A minibinder on the surface of an actinomycete shikimate kinase

The surface that the binder covered on shikimate kinase from Actinomycetes was formed by short helical segments and their adjoining loops. One side offered isoleucine and phenylalanine side chains bordered by small polar residues, the other offered several leucines, and arginines and glutamates lent charge to the site. All structures and outcomes described here were computed, and none was measured in an experiment.

The target sequence was: MSVALPIVLVGLPGAGKSKVGRLLAGHLGVPHVDTDDLIVEREGRAISDIFTTDGESAFRLMETEAVADALSRRAVVSLGGGAAATDAVRDLLVGHTVVYIDAPHDELVRRTASKTHRPLLATDPDGTLRRLRSEREPHYRAVATLTVPTGPGPAEDVATAILTHLEQL

The starting minibinder, 70 residues long, was: QFDPYSVSFSFEEMREAIRLYYIYRKNEKAGIEDYEPLEILQKKLSERYGQPLSEEEVEKVIKAFIALLI

Computed backbone of the complex, before any changes:
């Protein structure tokens, strides 16, 4: 009974990709890799500086390279929220285990209301999250091999649900 | 006080704003004196927020858009 690695997590802001990712990685005894952090590490610059200096297209190429790197590892990988919208990223994901962490809208709104963490979402979380879901969810569903809904319970429940589903394969 | 999050924007609007800011920054780095992209961006954002925005406030909005889109 083994679980194929890497396991890739996708989802909207507030869905818990990083927290669930760390818990899942801990259960499996492997590293957790966040592709946005990997981009920062590889480039030595903040992502906002990459966007404003080199442009979005250059960032998305760097993101695609970071995803390819992360996929070569025995790890739990959390993708940046917009990564799956890039054709090249979706192509890289073919044949990999990809989990869409599907949080209900109201739960995303509740989780993202903090102004100190994601200020844009904290001011108008309802409208902003509806627009993000409309644009991004089709891409998450297109790449997902498994969709796991979240509830109001702890992130541990989501990590356990992922393990249970994947161990049944 | 200025709150960049008091107005909603579509993703297309966010991407266009980021693109204009990038053109401005690219021109500035290259020593090209073309401020039209920043002027267009500043005008559009000031109209949406209902107040004049400084260049620093424009940058704050752009960084917030980027943080959302990544």
């Amino acid at each position: 009974m083994s679980v194929a690695l890497p396991i890739v997590l996708v989802g909207l802001p507030g869905a818990g990709k990083s927290k669930v990712g760390r818990l899942l990685a801990g259960h499996l005894g492997v590293p957790h890799v966040d592709t946005d952090d990997l981009i920062v590490e590889r480039e030595g610059r903040a992502i906002s500086d990459i966007f404003t200096t080199d442009g979005e297209s250059a960032f998305r190429l760097m993101e695609t390279e970071a995803v390819a790197d992360a996929l070569s590892r025995r790890a739990v990988v959390s993708l940046g929220g917009g990564a799956a919208a890039t054709d090249a990223v979706r192509d890289l994901l073919v044949g990999h285990t990809v989990v869409y962490i599907d949080a209900p809208h109201d739960e995303l709104v509740r989780r993202t209301a903090s102004k100190t963490h994601r200020p844009l979402l904290a001011t108008d979380p309802d409208g902003t999250l509806r627009r993000l879901r409309s644009e991004r969810e089709p891409h998450y569903r297109a790449v997902a091999t498994l969709t796991v809904p979240t509830g109001p319970g702890p992130a541990e429940d989501v990590a356990t649900a992922i393990l249970t589903h994947l161990e049944q394969l | 006080q200025f709150d960049p999050y008091s107005v909603s924007f579509s993703f297309e609007e966010m991407r266009e704003a980021i693109r204009l800011y990038y053109i401005y920054r690219k021109n500035e780095k290259a020593g090209i004196e073309d401020y039209e992209p920043l002027e267009i961006l500043q005008k559009k954002l000031s109209e949406r927020y209902g107040q004049p925005l400084s260049e620093e406030e424009v940058e704050k909005v752009i960084k917030a858009f980027i943080a959302l889109l990544i």

In the starting model, binder Tyr5, in the opening loop, lay against target Pro119 and Leu120. From the binder's first helix, Phe11 rested on target Arg131, Leu132 and Glu135, Arg15 paired with target Glu56 and Glu135, and Tyr21 and Tyr22 covered the target from Thr52 to Gly55. The binder's third helix and terminus contributed Ile66, Leu68, Leu69 and Ile70. Each mutant was made from, and compared with, the best design at that point, called the current lead.

For Ile66Phe, in the binder's third helix, the predicted verdict was a severely impaired binder. Isoleucine had fitted against target Ser48 and Phe51, whereas the mutant could not be placed reliably on the target. The aromatic ring may have been too bulky for this spot, although there were no dependable new contacts to confirm it.

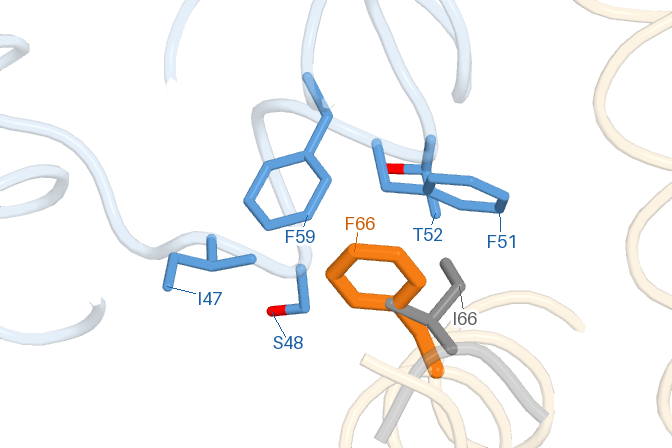
Binder mutation Ile66Phe, with the old side chain in gray, the new one in orange, and target residues including Ser48 and Phe51 in blue. Dashes in these pictures mark polar contacts in a single prediction; the description keeps to bonds found in a majority of the models.

It seemed from the prediction that Arg15Leu, in the first helix of the current lead, was unfavorable to binding. Arginine had formed salt bridges with target Glu56 and Glu135, while leucine only grazed Glu56. The backbone hydrogen bond from binder Leu68 to target Arg136 also disappeared. These losses probably outweighed any relief from removing a positive charge near target Arg60.

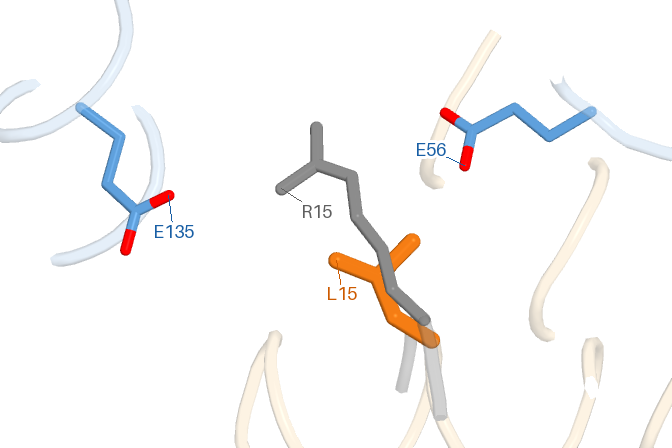
Binder mutation Arg15Leu with target Glu56 and Glu135.

Modeling suggested that Ile66Arg with Ile70Thr greatly loosened binding relative to the current lead. The binder's terminal isoleucine had nestled against target Ile47, Phe51 and Phe59, its backbone hydrogen bonded to target Gly81 and Gly82. With polar residues replacing both isoleucines, no credible arrangement emerged. Lost hydrophobic cover over target Phe51 was a plausible cause, but the effects of the two mutations could not be separated.

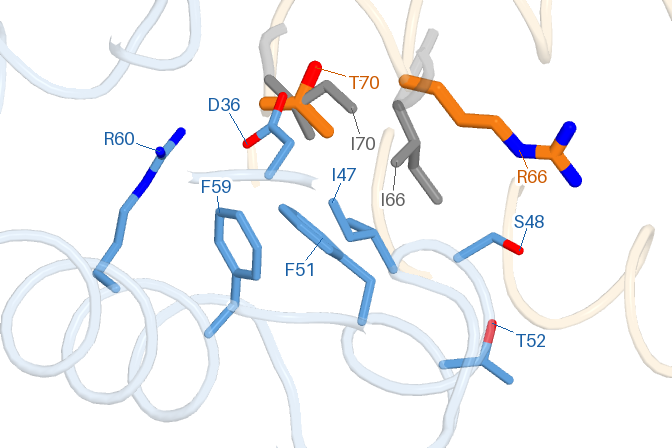
Binder mutations Ile70Thr and Ile66Arg with target Ile47, Ser48, Phe51 and Phe59.

With Ile66Met, the binder was expected to bind the target far less avidly. Packing on target Ser48 and Phe51 again gave way to an uncertain placement. Methionine is hydrophobic and similar to isoleucine in volume, but it is longer, unbranched and more flexible, so the site appeared to depend on a compact shape as well as nonpolar character.

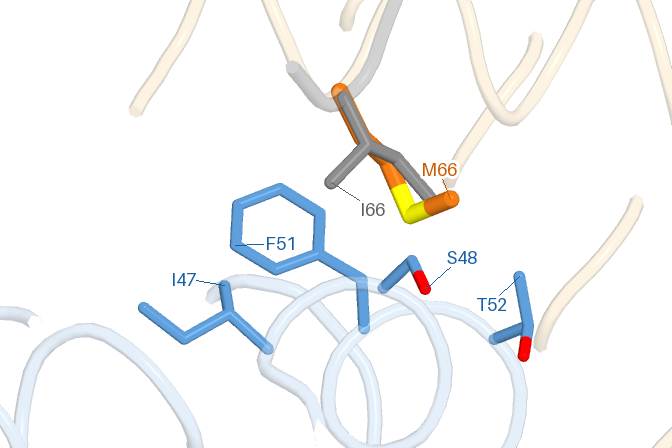
Binder mutation Ile66Met beside target Ile47, Ser48, Phe51 and Thr52.

Of the current lead and the mutant carrying Tyr5Trp and Leu68Phe, the better predicted binder was the current lead. In the opening loop, tryptophan kept the packing on target Pro119 and Leu120 and added hydrogen bonds to their backbones, while its own backbone bonded to target Thr123. In the third helix, phenylalanine retained target Leu120 and Thr128, exchanged Leu121 for Leu132, and lost the backbone hydrogen bond to target Arg136. The contacts did not reveal which mutation was responsible, and added hydrogen bonds were evidently no guarantee of a gain.

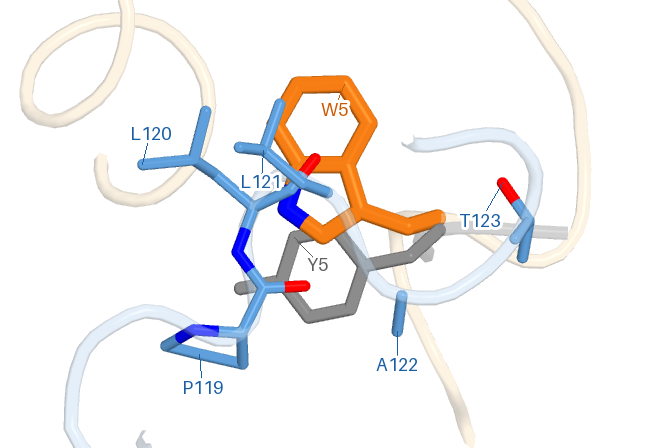
Binder mutation Tyr5Trp along the target stretch from Pro119 to Thr123.

Introduced into the binder's opening loop, Asp3Asn was a neutral change for computed binding. Aspartate had made no persistent contact, and asparagine merely brushed target Thr123, as suited a peripheral position. Binder Phe11 lost its packing on target Arg131 and binder Arg15 its salt bridge with target Glu135, without evident cost. The mutation was not retained.

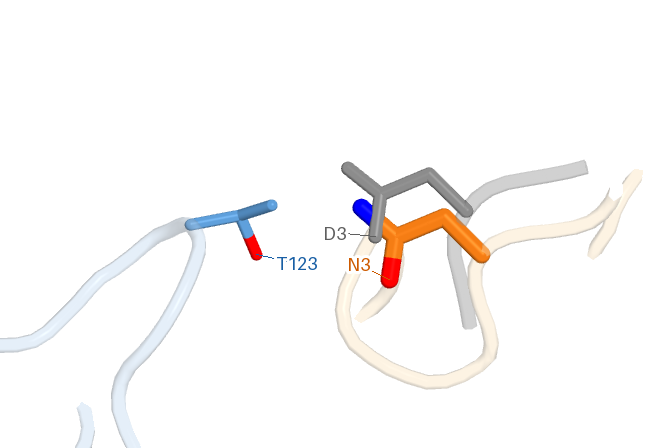
Binder mutation Asp3Asn with target Thr123.

The computed verdict on Ser6Leu with Phe11Lys was a much poorer binder. Ser6, in the binder's opening loop, had scarcely reached target Thr123, while Phe11 had lain across target Arg131, Leu132 and Glu135. The mutant had no well-defined position on the target. Lysine may have been a poor substitute for a ring covering a leucine and the flanks of charged side chains, although it was not tested alone.

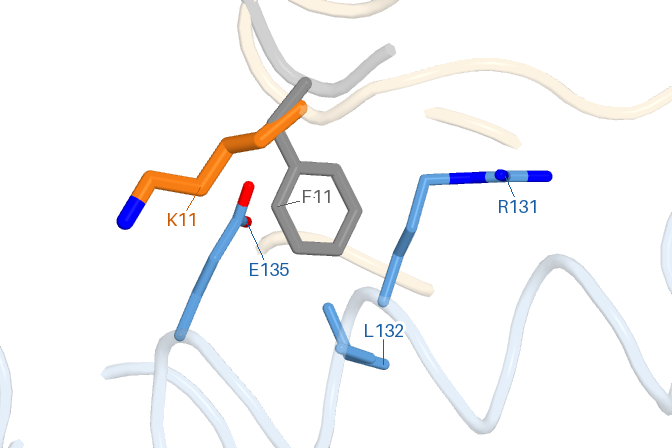
Binder mutation Phe11Lys with target Arg131, Leu132 and Glu135.

Ile70Lys, when placed at the end of the current lead, appeared favorable to predicted binding. Lysine preserved the packing on target Ile47, Phe51 and Phe59 and added a salt bridge with target Asp36. Its backbone kept the hydrogen bond to target Gly82, lost that to Gly81 and gained one to Arg60. Its long hydrocarbon stem presumably served the hydrophobic patch while carrying a charge to the aspartate. Elsewhere, binder Tyr5 left target Leu120, but the backbones of binder Val7 and Phe9 gained hydrogen bonds to target Asp124 and Thr123, respectively, which may also have helped. This mutant became the current lead.

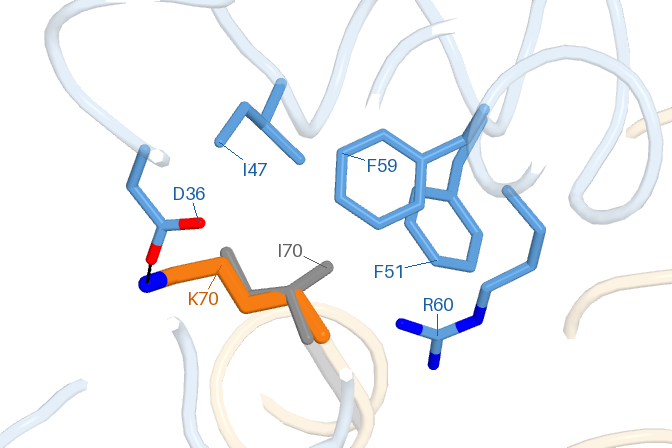
Binder mutation Ile70Lys among target Asp36, Ile47, Phe51, Phe59 and Arg60.

The modeled complex suggested that Phe11Leu with Lys70Ser tightened binding to the target. Leucine lay on target Arg131, Leu132 and Glu135, just as phenylalanine had. Serine gave up target Asp36, Ile47 and Gly82, but stayed against Phe51 and Phe59 and kept the backbone hydrogen bond to Arg60. Binder Met14 gained packing on target Thr128, and binder Leu53 on target Leu121, while binder Arg15 parted from both target Glu56 and the like charge of Arg60. Local contacts did not explain the gain, which may have reflected a better fit across the interface. Neither mutation could be credited alone, and both were carried forward in the new current lead.

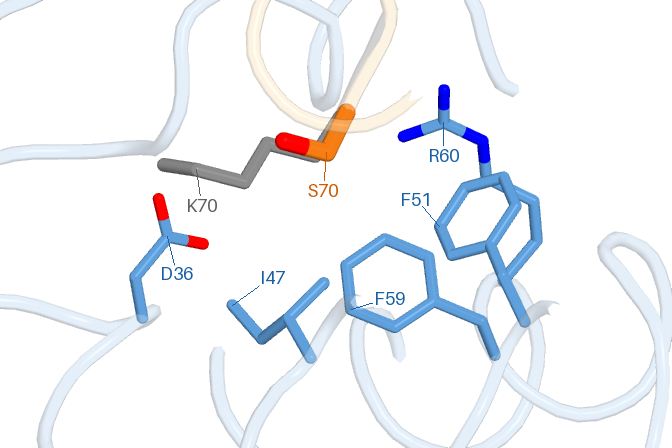
Binder mutation Lys70Ser among target Asp36, Ile47, Phe51, Phe59 and Arg60.

With Tyr22Glu and Ser70Gly, the binder was predicted to hold the target much less avidly. Tyrosine, in the first helix, had covered target Thr53, Asp54 and Gly55, but glutamate reached only Gly55, and its charge may have been unwelcome near Asp54. Glycine made backbone hydrogen bonds to target Arg60 and Gly82 but had no side chain to lay on Phe51 and Phe59. Both sites thus lost packing, and binder Val7, Ser8 and Met14 also lost contacts.

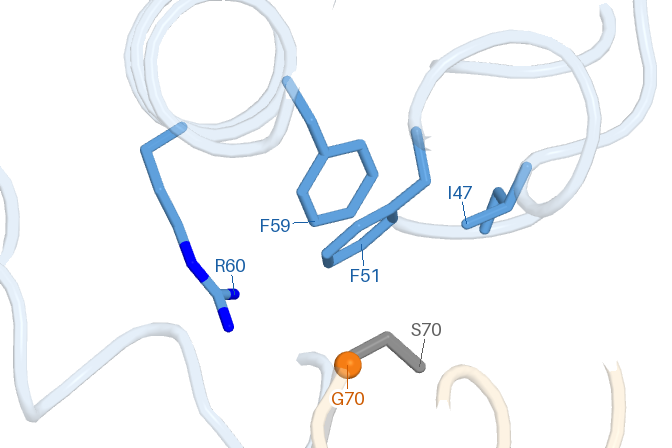
Binder mutation Ser70Gly with target Ile47, Phe51, Phe59 and Arg60.

Between the current lead and the mutant combining Tyr22Ser with Ile66Tyr, the prediction favored the current lead by a wide margin. The original side chains had covered target Thr53 to Gly55 and target Ser48 and Phe51, respectively, and no trustworthy complex was obtained without them. Tyrosine at binder position 66 recalled the earlier phenylalanine, though losing the ring at position 22 could also have contributed.

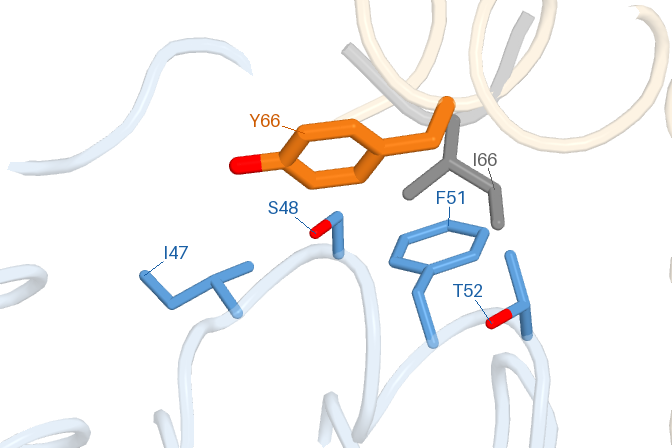
Binder mutation Ile66Tyr beside target Ile47, Ser48, Phe51 and Thr52.

Introduced together, Tyr22Leu and Gln51Tyr were a setback for modeled binding. Binder position 51, in a loop, made no lasting contact before or after. Leucine touched target Thr52, Thr53 and Gly55 but not Asp54, and the binder shifted. Its Arg15 regained target Glu56 and its Arg25 bonded to target Thr52, while its Val7 and Met14 lost their hold on the target loop at Thr123 and Asp124. That exchange seemed costly, although neither mutation was isolated.

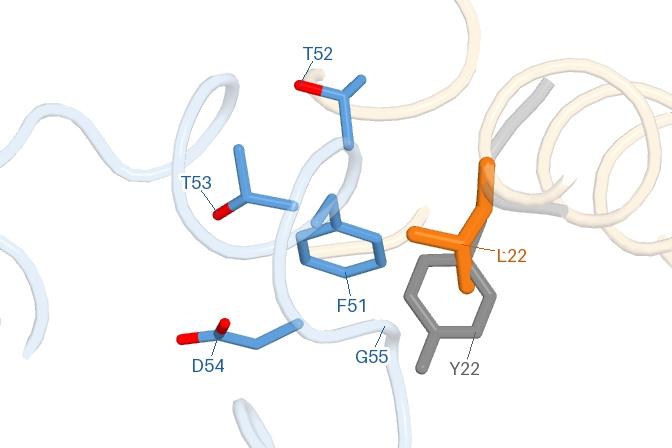
Binder mutation Tyr22Leu along target residues Phe51 to Gly55.

For Tyr22His, the predicted verdict was an equivalent binder. Histidine remained against target Asp54 and Gly55 and traded packing on Thr53 for a hydrogen bond to the backbone of Thr52, while binder Glu57 lost contact with target Leu121. A smaller polar ring could apparently do the work of tyrosine here. The current lead kept Tyr22.

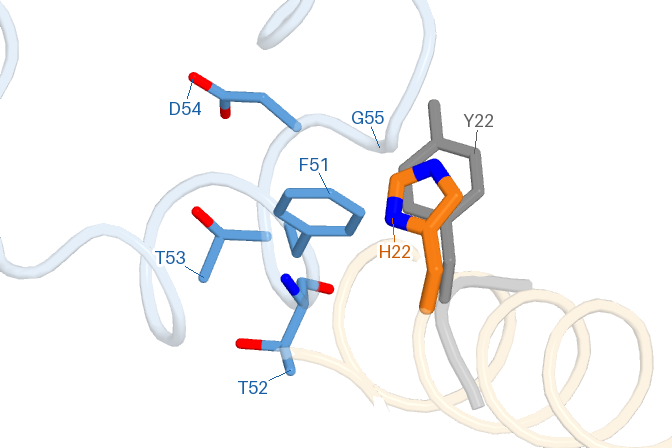
Binder mutation Tyr22His along target residues Phe51 to Gly55.

It seemed from the computation that Arg15Leu with Leu69Lys was strongly unfavorable to binding. Leucine at binder position 15 forfeited the salt bridge with target Glu135 and found no stable partner. Lysine, in the third helix, kept the backbone hydrogen bonds to target Arg60 and Arg136 and paired with target Glu56, but brought its positive charge close to both arginines. The binder shifted, and its Val7 and Met14 again lost contacts with the target loop. Repulsion may have compounded the penalty seen earlier for Arg15Leu alone.

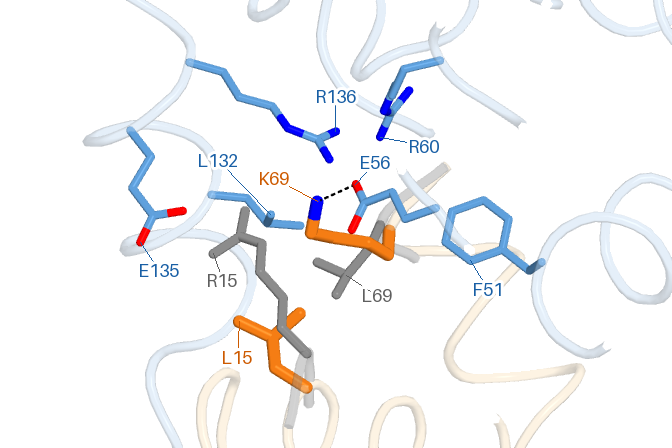
Binder mutations Leu69Lys and Arg15Leu with target Glu56, Arg60, Glu135 and Arg136.

With Arg15Lys, the binder was expected to bind less avidly. Although the charge was conserved, lysine lost the salt bridge with target Glu135 and only skimmed target Glu56. New contacts from binder Ser8 and Leu68 came with the loss of those from binder Val7 and Met14 to the target loop. The longer reach and broad guanidinium group of arginine therefore seemed to matter beyond charge alone.

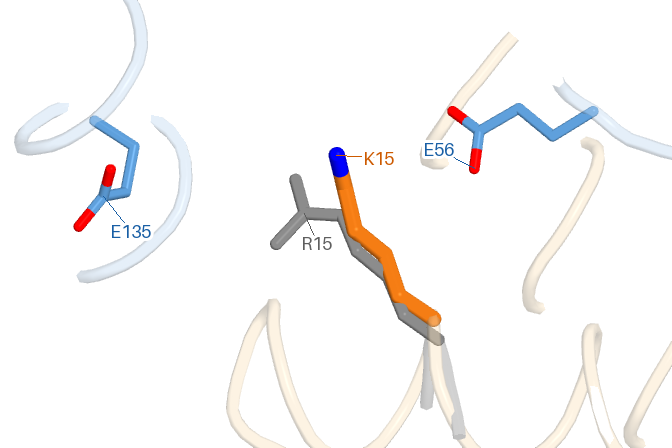
Binder mutation Arg15Lys with target Glu56 and Glu135.

Of the current lead and the Leu68Glu mutant, the far better predicted binder was the current lead. Leucine, in the third helix, had rested on target Thr128. Glutamate instead lay against target Leu120 and made a backbone hydrogen bond to target Arg136, while binder Val7 and Met14 lost their contacts with the target loop. Placing a carboxylate in largely nonpolar surroundings, with no salt bridge to compensate, probably carried a desolvation cost.

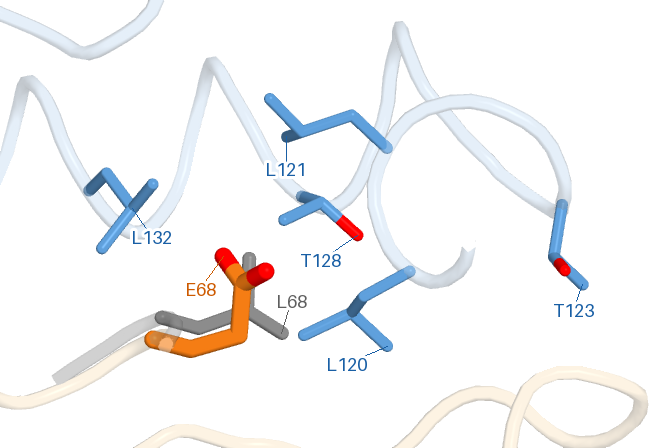
Binder mutation Leu68Glu among target Leu120, Leu121, Thr123, Thr128 and Leu132.

The best design overall was the mutant that introduced Phe11Leu and Lys70Ser. It differed from the start by Phe11Leu and Ile70Ser, was predicted to be a far better binder, and had a confidently modeled interface.

Its sequence was: QFDPYSVSFSLEEMREAIRLYYIYRKNEKAGIEDYEPLEILQKKLSERYGQPLSEEEVEKVIKAFIALLS

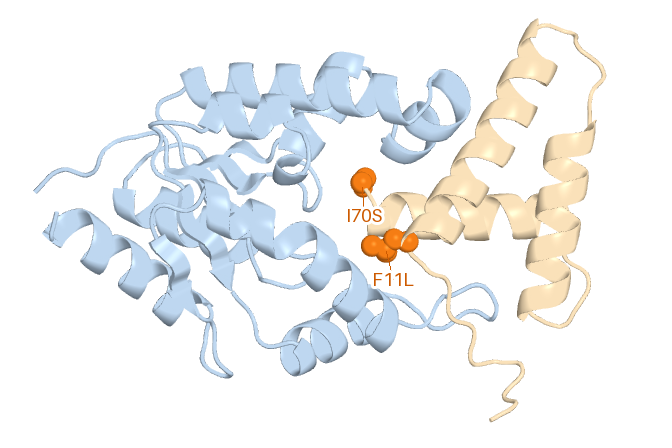
The whole final complex, with the target in pale blue, the binder in pale orange, and side chains that differ from the start as orange spheres.

Taken together, the predictions favored a binder with compact, branched isoleucine at position 66 against target Ser48 and Phe51, leucine at 68 against target Thr128, and arginine at 15 within reach of target Glu135. Binder position 11 suited a hydrophobic side chain over target Leu132, and position 22 a tyrosine or histidine ring over target Asp54 and Gly55. Binder position 70 accepted varied side chains that touched target Phe51 and Phe59, with serine faring best in company with Leu11. The favored design also used backbone hydrogen bonds, from its Val7 to target Thr123 and Asp124 and from its Leu69 to target Arg60 and Arg136, and gathered several side chains around target Leu121. The predictions argued against longer or aromatic residues at binder position 66 and against leucine or lysine at 15, as well as glutamate at 68. Less certainly, because the evidence came from paired mutations, they discouraged lysine at 11 or 69, loss of the ring at 22, and glycine at 70.